Scientist: The target is a riboflavin biosynthesis protein from Bacillales, possibly a single domain of it: MLVKYKSAFKKIAMGLLSYMPDLKDIKTLTETIHRYEEDEKSKLYLWKKDDDFVGVIGFTEQADGTRLLEHVCVNPSFRSEGIGVKMVCTLEDRLDAKFIGNESTEPFLNNCQSHRTNLET

The starting binder is a nanobody: QVQLQESGGGLVQAGGSLRLSCAASGSIAGFPFTGWYRQAPGKQRELVAVIVIPLIEYADSVKGRFTISRDNAKNTVYLQMDSLRPEDTAVYYCNAVSWSSENGDYWGQGTQVTVSS

Structure prediction before any mutation:
Amino acid sequence: MLVKYKSAFKKIAMGLLSYMPDLKDIKTLTETIHRYEEDEKSKLYLWKKDDDFVGVIGFTEQADGTRLLEHVCVNPSFRSEGIGVKMVCTLEDRLDAKFIGNESTEPFLNNCQSHRTNLET
Amino acid sequence: QVQLQESGGGLVQAGGSLRLSCAASGSIAGFPFTGWYRQAPGKQRELVAVIVIPLIEYADSVKGRFTISRDNAKNTVYLQMDSLRPEDTAVYYCNAVSWSSENGDYWGQGTQVTVSS
Repeated sequence: MLVKYKSAFKKIAMGLLSYMPDLKDIKTLTETIHRYEEDEKSKLYLWKKDDDFVGVIGFTEQADGTRLLEHVCVNPSFRSEGIGVKMVCTLEDRLDAKFIGNESTEPFLNNCQSHRTNLET
Repeated sequence: QVQLQESGGGLVQAGGSLRLSCAASGSIAGFPFTGWYRQAPGKQRELVAVIVIPLIEYADSVKGRFTISRDNAKNTVYLQMDSLRPEDTAVYYCNAVSWSSENGDYWGQGTQVTVSS
């Protein structure tokens, strides 16, 4: 299930985001999380499975009102379970909105649409 | 539940070395965050060295002098402190954070390091 980020989860979020190739040092990780904490248009959520956080998803609402999906990260031990796609689909449903992607998040968006089509059959 | 116990602190002359150990009562091998903090009297606790899988980072004041490492087989985190200075005098705390959404942030009770001039 999706859980809204709060500062108590910072160290866990750093661990999840460290799987992103673009976040290869702790200073960059810290600055990224700081932006999610301070920018009202940037939102970060974690995915809880049982008692553990196993995924993180983040987006920014841009000036034109579009929502850029910036980060989708899943603990490698759970990646065969479709959690990345579940996070995207669940968050879009909660917000009643669609994301646009970047190079790293676009596959999750495409697979989310396929997942929705399969549920309707 | 994990309990952390620091050891290896003590009194050392400037320029000397100490090795701190943090023994965990259970496995911390898969934890996203393990590290060392320190707190001098009248100051806020500050990060000294951290392992955020697979990244390692140090406070600028200790880079090149301190080395963090982890022995997963022994459930132990180490801080090797070389070229010690009087300003390194502090209580050193071990910290480990699990993936748990509840009560997964563990701290030791601390070990005193005193560096005399």

How does it sit on the target?

Colleague: All structures and binding changes here are computed predictions, with nothing measured in a lab. Numbering is sequential along each chain, without an antibody scheme.

Binder Phe33 and Val97 lie against target Lys11, a helix residue that also hydrogen-bonds to binder Tyr37 and Asn95. In the binder's CDR2 loop, Val52, Leu55 and Glu57 gather around target Ile26. In CDR3, Trp99 rests against target Ile12, Gly15, Leu16 and Asp52, while the backbones of binder Trp99 and Ser101 pair with those of target Phe53 and Asp51.

Scientist: Binder Val52 touches target Met14 and Ile26, Leu55 touches target Lys24, Asp25 and Ile26, and Ser100 grazes target Ile12, Asp51 and Asp52. Does V52L+L55I+S100G weaken or strengthen the grip?

Colleague: It weakens the predicted grip, so the starting design remains our template, the best so far. Leu52 adds target Gly15, but Ile55 loses target Ile26, which binder Val50 now meets. Isoleucine may fit there less well, or glycine may loosen CDR3.

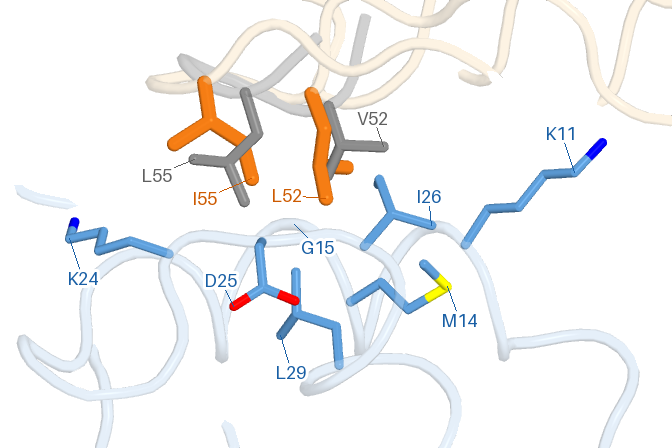
Binder L55I and V52L near target Met14, Gly15 and Ile26, with old side chains gray, new ones orange and target residues blue. In every panel, a dashed line is a polar contact in that particular model; the text counts only contacts that most of the models share.

Scientist: Binder Pro32 grazes target Lys11 and Gly15, Phe33 leans on that lysine, and Ser101 meets target Lys48, Asp51 and Phe53. Compared with the template, does P32D+F33Y+S101D improve binding?

Colleague: No, predicted binding declines sharply, and no reliable pose emerges. Asp101 would put a negative charge beside target Asp51, so repulsion is one possible cause.

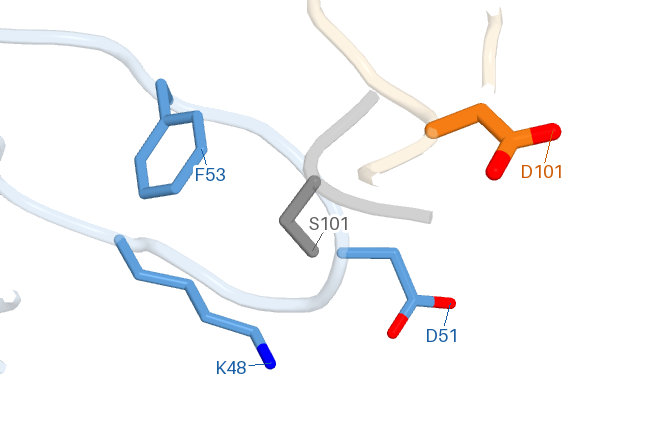
Binder S101D laid onto the template's pose, near target Lys48, Asp51 and Phe53.

Scientist: F33D+W99I+S101I changes two of those positions, plus the tryptophan lying against target Ile12 and Leu16. In what direction, if any, does binding move?

Colleague: Far downward in the prediction, with the binder's placement uncertain. Removing two aromatic rings probably takes away much of the surface that covers the target helix.

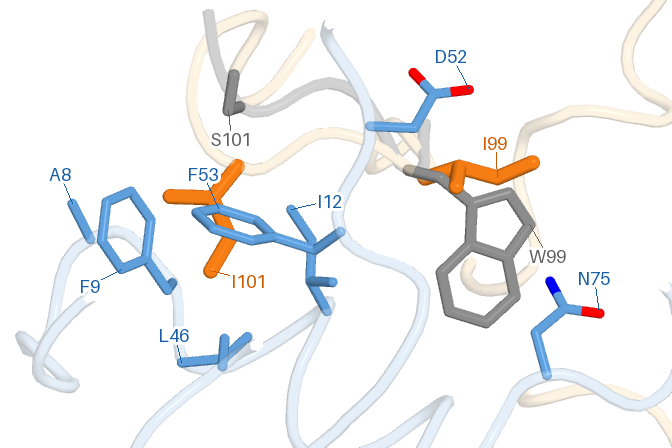
Binder S101I and W99I laid onto the template's pose, near target Ile12, Asp52 and Phe53.

Scientist: F33L+E57D+S100D+S101R alters the binder's contacts with target Lys11 and Ile26, and both serines near target Asp51. Does it enhance binding?

Colleague: No, it greatly reduces modelled binding and leaves no trustworthy contacts. Two charged side chains in place of small serines might disturb CDR3's backbone pairing, though no single substitution can be blamed.

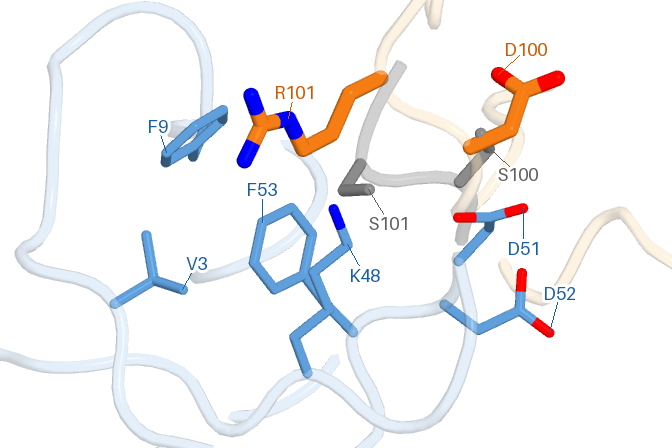
Binder S101R and S100D with target Lys48, Asp51, Asp52 and Phe53.

Scientist: Binder Val97 sits against target Lys11, while Ser100 only brushes target Ile12, Asp51 and Asp52. Rate V97L+S100N: helps, hurts or neutral?

Colleague: It hurts predicted binding badly, and the pose becomes doubtful. Leucine is still nonpolar, but it is longer and branches farther from the backbone, so shape may matter here. Asn100 could also contribute.

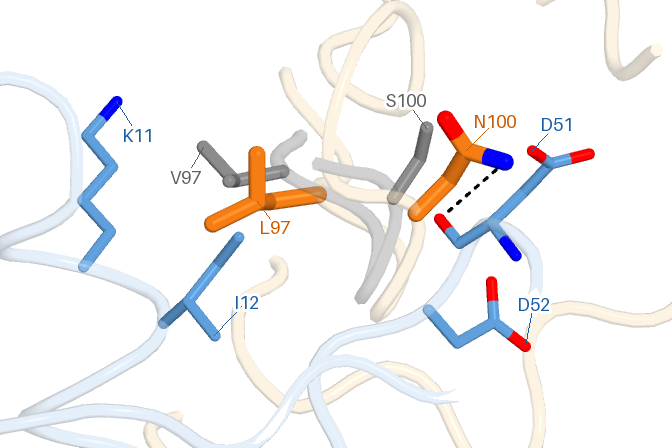
Binder V97L and S100N with target Lys11, Ile12, Asp51 and Asp52.

Scientist: Binder Val50 hardly reaches target Ile26, whereas Trp99 spans target Ile12, Gly15, Leu16 and Asp52. Does V50L+W99L loosen or tighten the hold?

Colleague: It loosens the computed hold greatly, with no dependable pose. Target Gly15 has no side chain, which likely leaves room for a broad ring that leucine cannot replace.

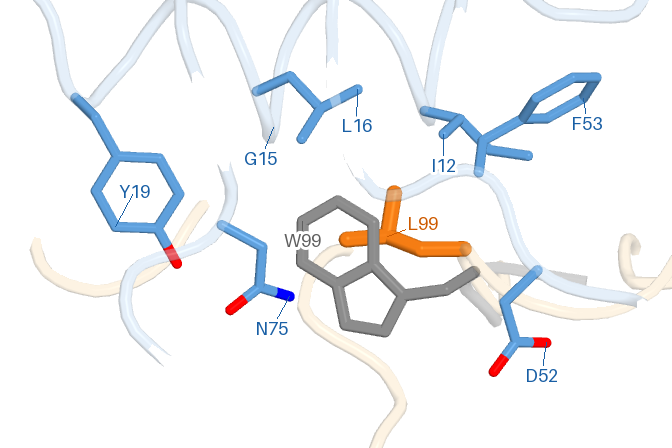
Binder W99L laid onto the template's pose, near target Ile12, Gly15 and Leu16.

Scientist: Binder Ile56 skims target Ile26, Ser100 lies near target Asp51 and Asp52, and Ser101 hydrogen-bonds to that Asp51. Does I56V+S100D+S101D bind better than the template?

Colleague: No, it is expected to bind far worse, and its position is unresolved. Two new carboxylates would face two on the target, making repulsion a reasonable guess despite the nearby target Lys48.

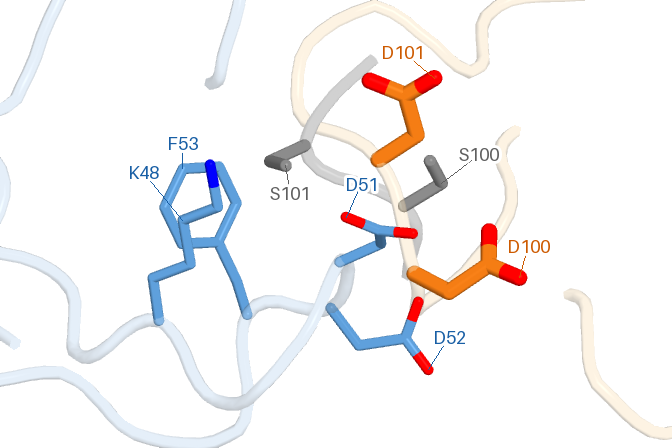
Binder S101D and S100D laid onto the template's pose, near target Lys48, Asp51 and Asp52.

Scientist: Binder Leu55 covers target Lys24 through Ile26, and Ser101 makes two hydrogen bonds to the backbone of target Asp51. Which way, if any, does L55M+S101I move binding?

Colleague: Steeply downward, as predicted binding goes. Met55 keeps its neighbours and adds target Ser18. Ile101 touches target Lys48, Asp51, Asp52 and Phe53 and keeps the backbone pairing, but the serine's side-chain hydrogen bond is gone. That hydroxyl may be worth more than extra packing, although methionine's effect cannot be separated.

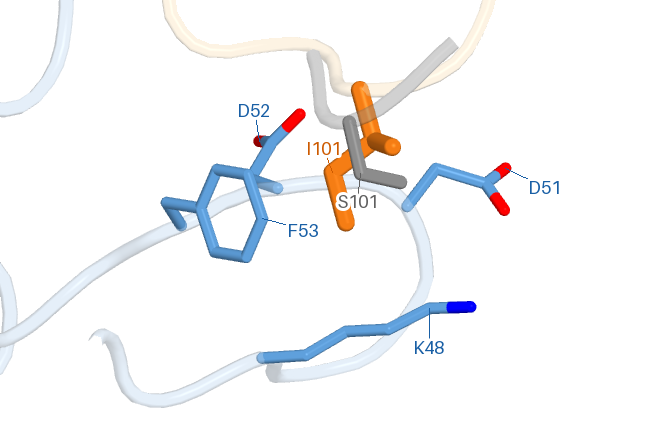
Binder S101I with target Lys48, Asp51, Asp52 and Phe53.

Scientist: Binder Glu57, Val97 and Ser101 meet target Ile26, Lys11 and Asp51, respectively. Does the E57V+V97W+S101V mutant enhance binding?

Colleague: No, predicted binding drops a long way, without a credible pose. Tryptophan may crowd target Lys11, and Val101 lacks the hydroxyl.

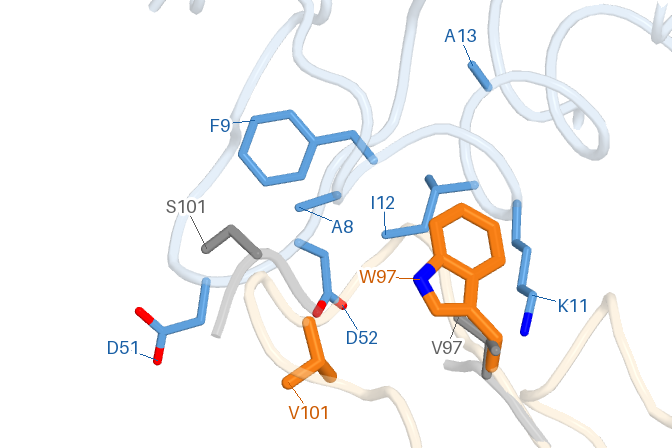
Binder S101V and V97W laid onto the template's pose, near target Lys11, Ile12 and Asp51.

Scientist: Binder Phe33 and Asn95 both engage target Lys11, and Ile53 has a backbone hydrogen bond with target Ser18. How do you rate F33V+I53Q+N95Y?

Colleague: It hurts severely in the prediction, and the contacts cannot be read reliably. Shrinking one of the lysine's partners while enlarging another could spoil the fit around it.

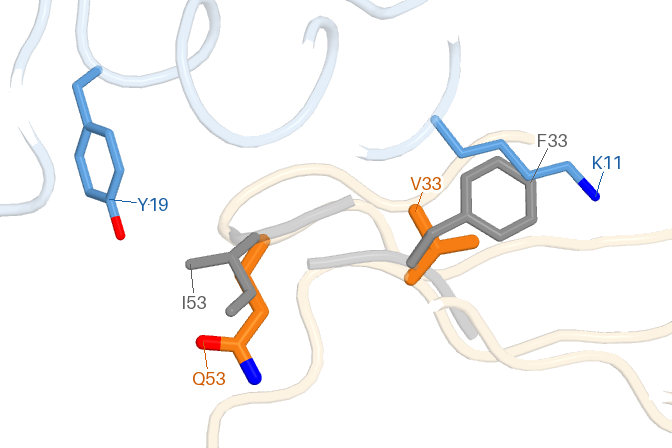
Binder I53Q and F33V laid onto the template's pose, near target Lys11 and Tyr19.

Scientist: F33S+E57S+V97D+S100A replaces both side chains pressed against target Lys11, one against target Ile26, and a peripheral serine. Is the grip weaker or stronger?

Colleague: The modelled grip is much weaker, with no settled arrangement. An aspartate near lysine might attract its charged tip, but the lysine's hydrocarbon stem probably needs the nonpolar cover that this mutant removes.

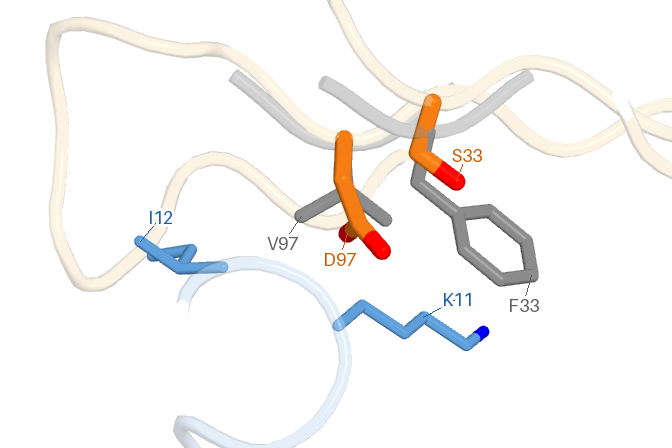
Binder V97D and F33S laid onto the template's pose, near target Lys11 and Ile12.

Scientist: Binder Trp99 and Ser101 pair with target Phe53 and Asp51. Binder Pro32 grazes target Lys11, and Glu102 grazes target Lys48. Does P32K+W99L+S101L+E102H improve on the template?

Colleague: No, computed binding declines heavily, and the binder cannot be placed with confidence. Losing both the ring and the hydroxyl may suffice, and Lys32 could also repel target Lys11.

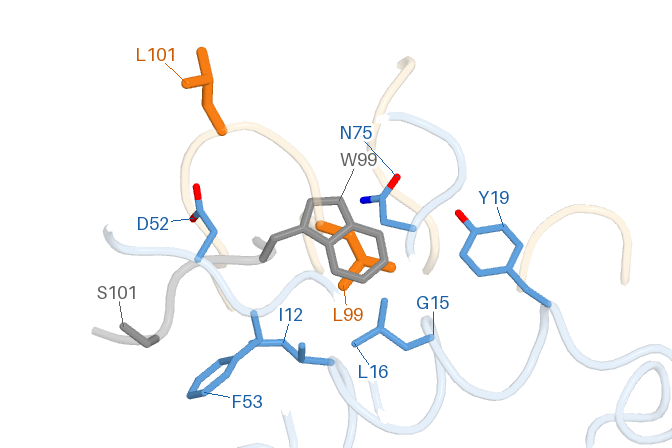
Binder W99L and S101L with target Ile12, Leu16, Asp52 and Phe53.

Scientist: Binder Glu57 touches target Ile26, Asn95 bonds to target Lys11, and Trp99 and Ser101 run along target Asp51 through Phe53. Where does E57Y+N95E+W99M+S101W take binding?

Colleague: Far downward by prediction, with an unreliable pose. A tryptophan at binder position 101 apparently does not compensate for losing the one at 99, at least alongside these other substitutions.

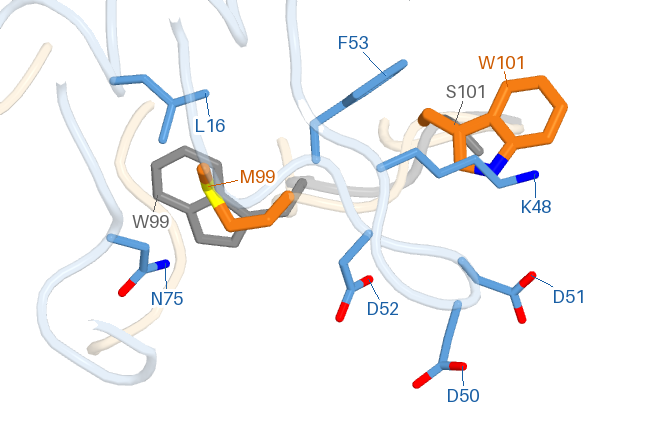
Binder W99M and S101W with target Leu16, Lys48, Asp51 and Phe53.

Scientist: Binder Pro32 brushes target Lys11 and Gly15, while Val52 and Leu55 flank target Ile26. Does P32T+V52A+L55P enhance binding?

Colleague: No, expected binding is greatly reduced, and no convincing pose remains. Alanine offers less nonpolar surface, and removing one proline while adding another may reshape both loops.

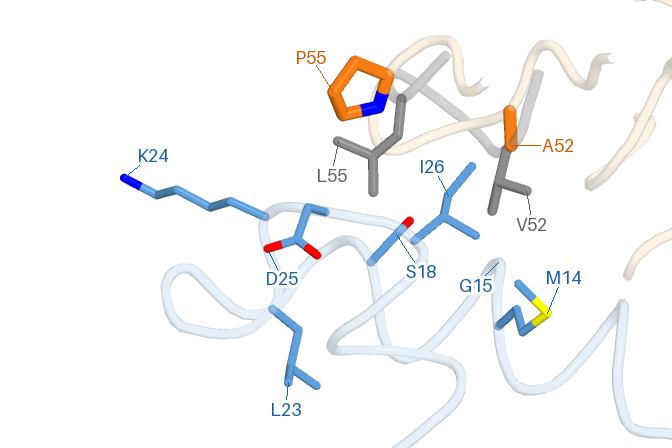
Binder L55P and V52A laid onto the template's pose, near target Met14, Lys24 and Ile26.

Scientist: Binder Ile53 has its backbone bond with target Ser18, Glu57 touches target Ile26, and Asn103 has no consistent contact. Rate I53V+E57D+N103A: helps, hurts or neutral?

Colleague: It helps predicted binding, and this mutant becomes the template. Val53 trades the hydrogen bond for packing against target Gly15 and Tyr19, while Asp57 stays on target Ile26. Binder Phe33 gains target Met14, Val50 gains target Ile26, and Glu102 forms a salt bridge with target Lys48. The smaller side chains may let the binder settle more snugly, but the credit belongs to the set.

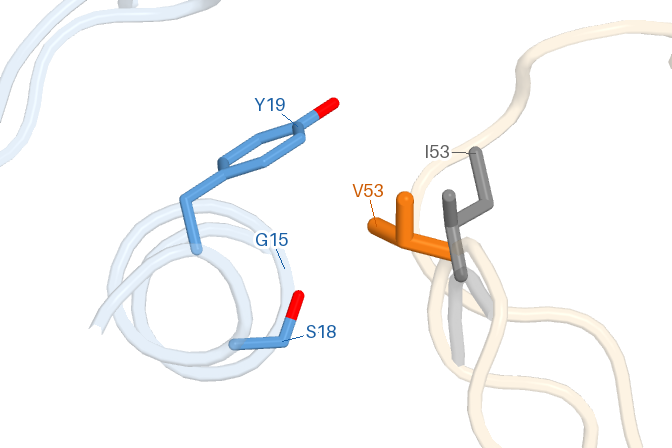
Binder I53V with target Gly15, Ser18 and Tyr19.

Scientist: Binder Leu55 now touches target Ser18 as well as Lys24 through Ile26, and Ser100 remains peripheral. Does L55Y+S100I weaken or strengthen the grip?

Colleague: It greatly weakens the predicted grip, leaving the pose in doubt. Tyrosine may be too bulky for that target loop, or isoleucine may distort CDR3 between its two backbone-paired residues.

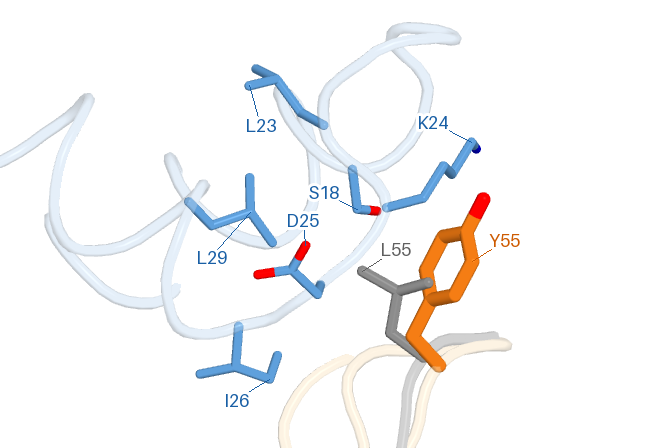
Binder L55Y laid onto the template's pose, near target Ser18, Lys24, Asp25 and Ile26.

Scientist: Binder Phe33, Asn95 and Val97 surround target Lys11, and Trp99 lies along the same helix. Does F33E+N95D+V97A+W99Y bind better than the template?

Colleague: No, modelled binding is far worse, and the binder sits differently. Glu33 and Asp95 form salt bridges with target Lys6, Ala97 scarcely reaches the target, and Tyr99 lands on target Arg94 and Leu95. The new charge pairs seem a poor exchange for the original packing.

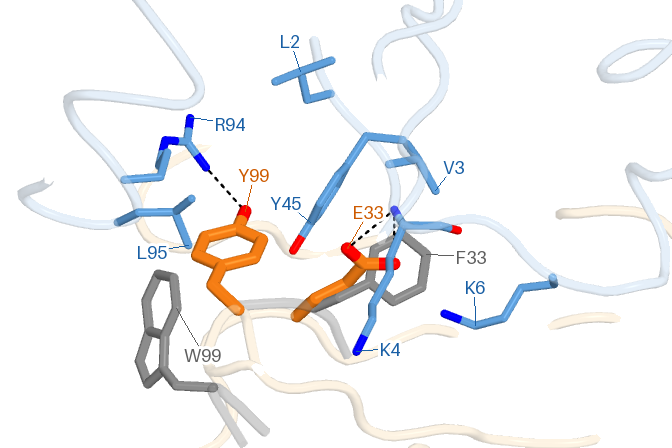
Binder W99Y and F33E, with the template laid onto the mutant's pose, near target Lys4, Lys6, Arg94 and Leu95.

Scientist: Neither binder Thr34 nor Gly104 consistently touches the target. In what direction, if any, does T34I+G104T move binding?

Colleague: Upward in the prediction, so both join the template. Neither new residue makes a lasting contact. Elsewhere, binder Val97 gains target Ile12 and Ala103 gains target Phe9, while Glu102 loses its salt bridge. The effect looks indirect, perhaps because these branched residues steady the loops.

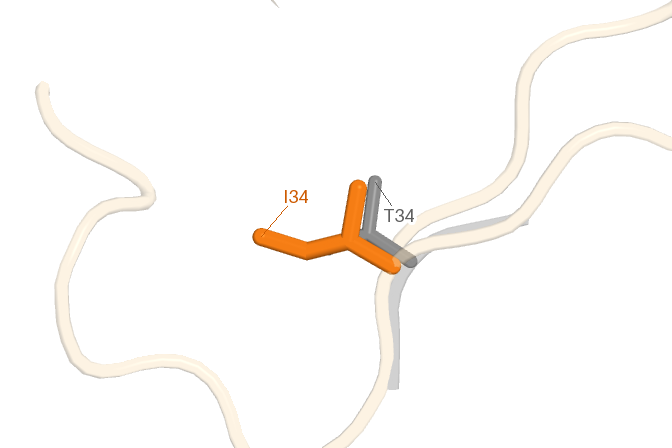
Binder T34I, with no target residue close enough to be drawn.

Scientist: Binder Phe33 lies against target Lys11 and Met14, Pro54 grazes target Ser18, Ser98 grazes target Ile12, and Phe31 has no regular partner. Does F31L+F33W+P54T+S98T enhance binding?

Colleague: Yes, it enhances predicted binding, and all four are kept. Trp33 has the same partners, Thr98 remains marginal, and Leu31 and Thr54 make no steady contact. Binder Val50 loses target Ile26, Leu55 loses target Ser18, and Asp57 loses a hydrogen bond to the backbone of target Ile26. The larger ring may cover its partners better, but the contacts do not explain the gain.

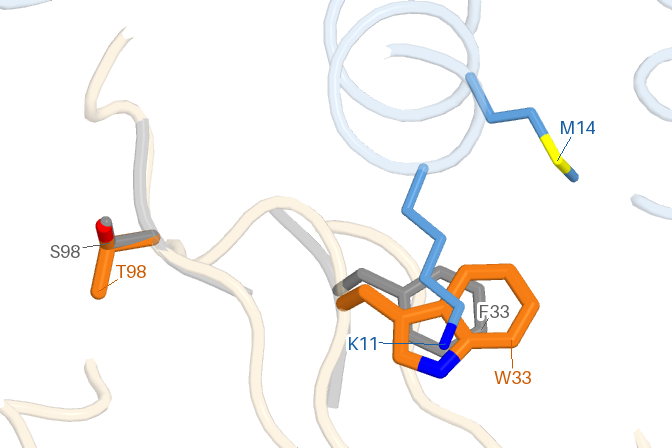
Binder F33W and S98T with target Lys11 and Met14.

Scientist: Which design is best overall?

Colleague: That last mutant, which has a confidently modelled interface and is predicted to bind far better than the start. It combines I53V+E57D+N103A, T34I+G104T and F31L+F33W+P54T+S98T: QVQLQESGGGLVQAGGSLRLSCAASGSIAGLPWIGWYRQAPGKQRELVAVIVVTLIDYADSVKGRFTISRDNAKNTVYLQMDSLRPEDTAVYYCNAVTWSSEATDYWGQGTQVTVSS

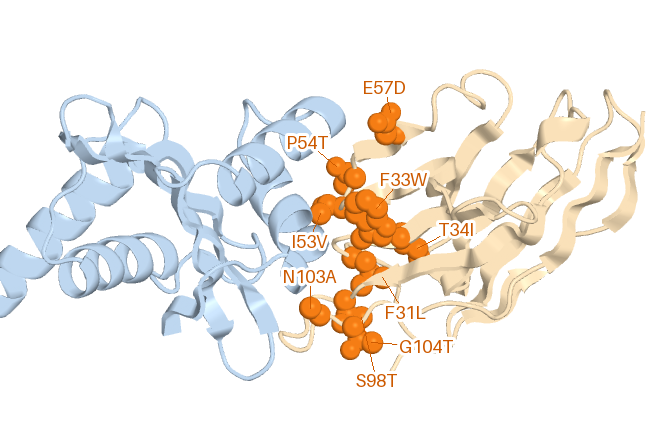
The whole final complex, with the target pale blue, the binder pale orange and side chains that differ from the start as orange spheres.

Scientist: What does this target want from a binder?

Colleague: The predictions favor surrounding target Lys11 with both nonpolar and polar partners. Binder Trp33 and Val97 supply the packing, Tyr37 and Asn95 the hydrogen bonds, and Asp105 a salt bridge. In CDR3, they favor a broad tryptophan at 99 against the target helix and a small serine at 101, with their backbones paired to target Phe53 and Asp51.

In CDR2, they favor modest aliphatic side chains: Val52 on target Met14 and Ile26, Val53 on target Gly15 and Tyr19, and Leu55 on target Lys24 and Ile26. Binder Asp57 also meets target Ile26, and Ala103 adds target Phe9. Positions just outside the interface are worth varying too.

The predictions argue against replacing binder Trp99, putting acidic or bulkier residues at 100 and 101, or stripping the nonpolar cover from 33 and 97. Since every mutant combines substitutions, each of these preferences is an inference from the pattern.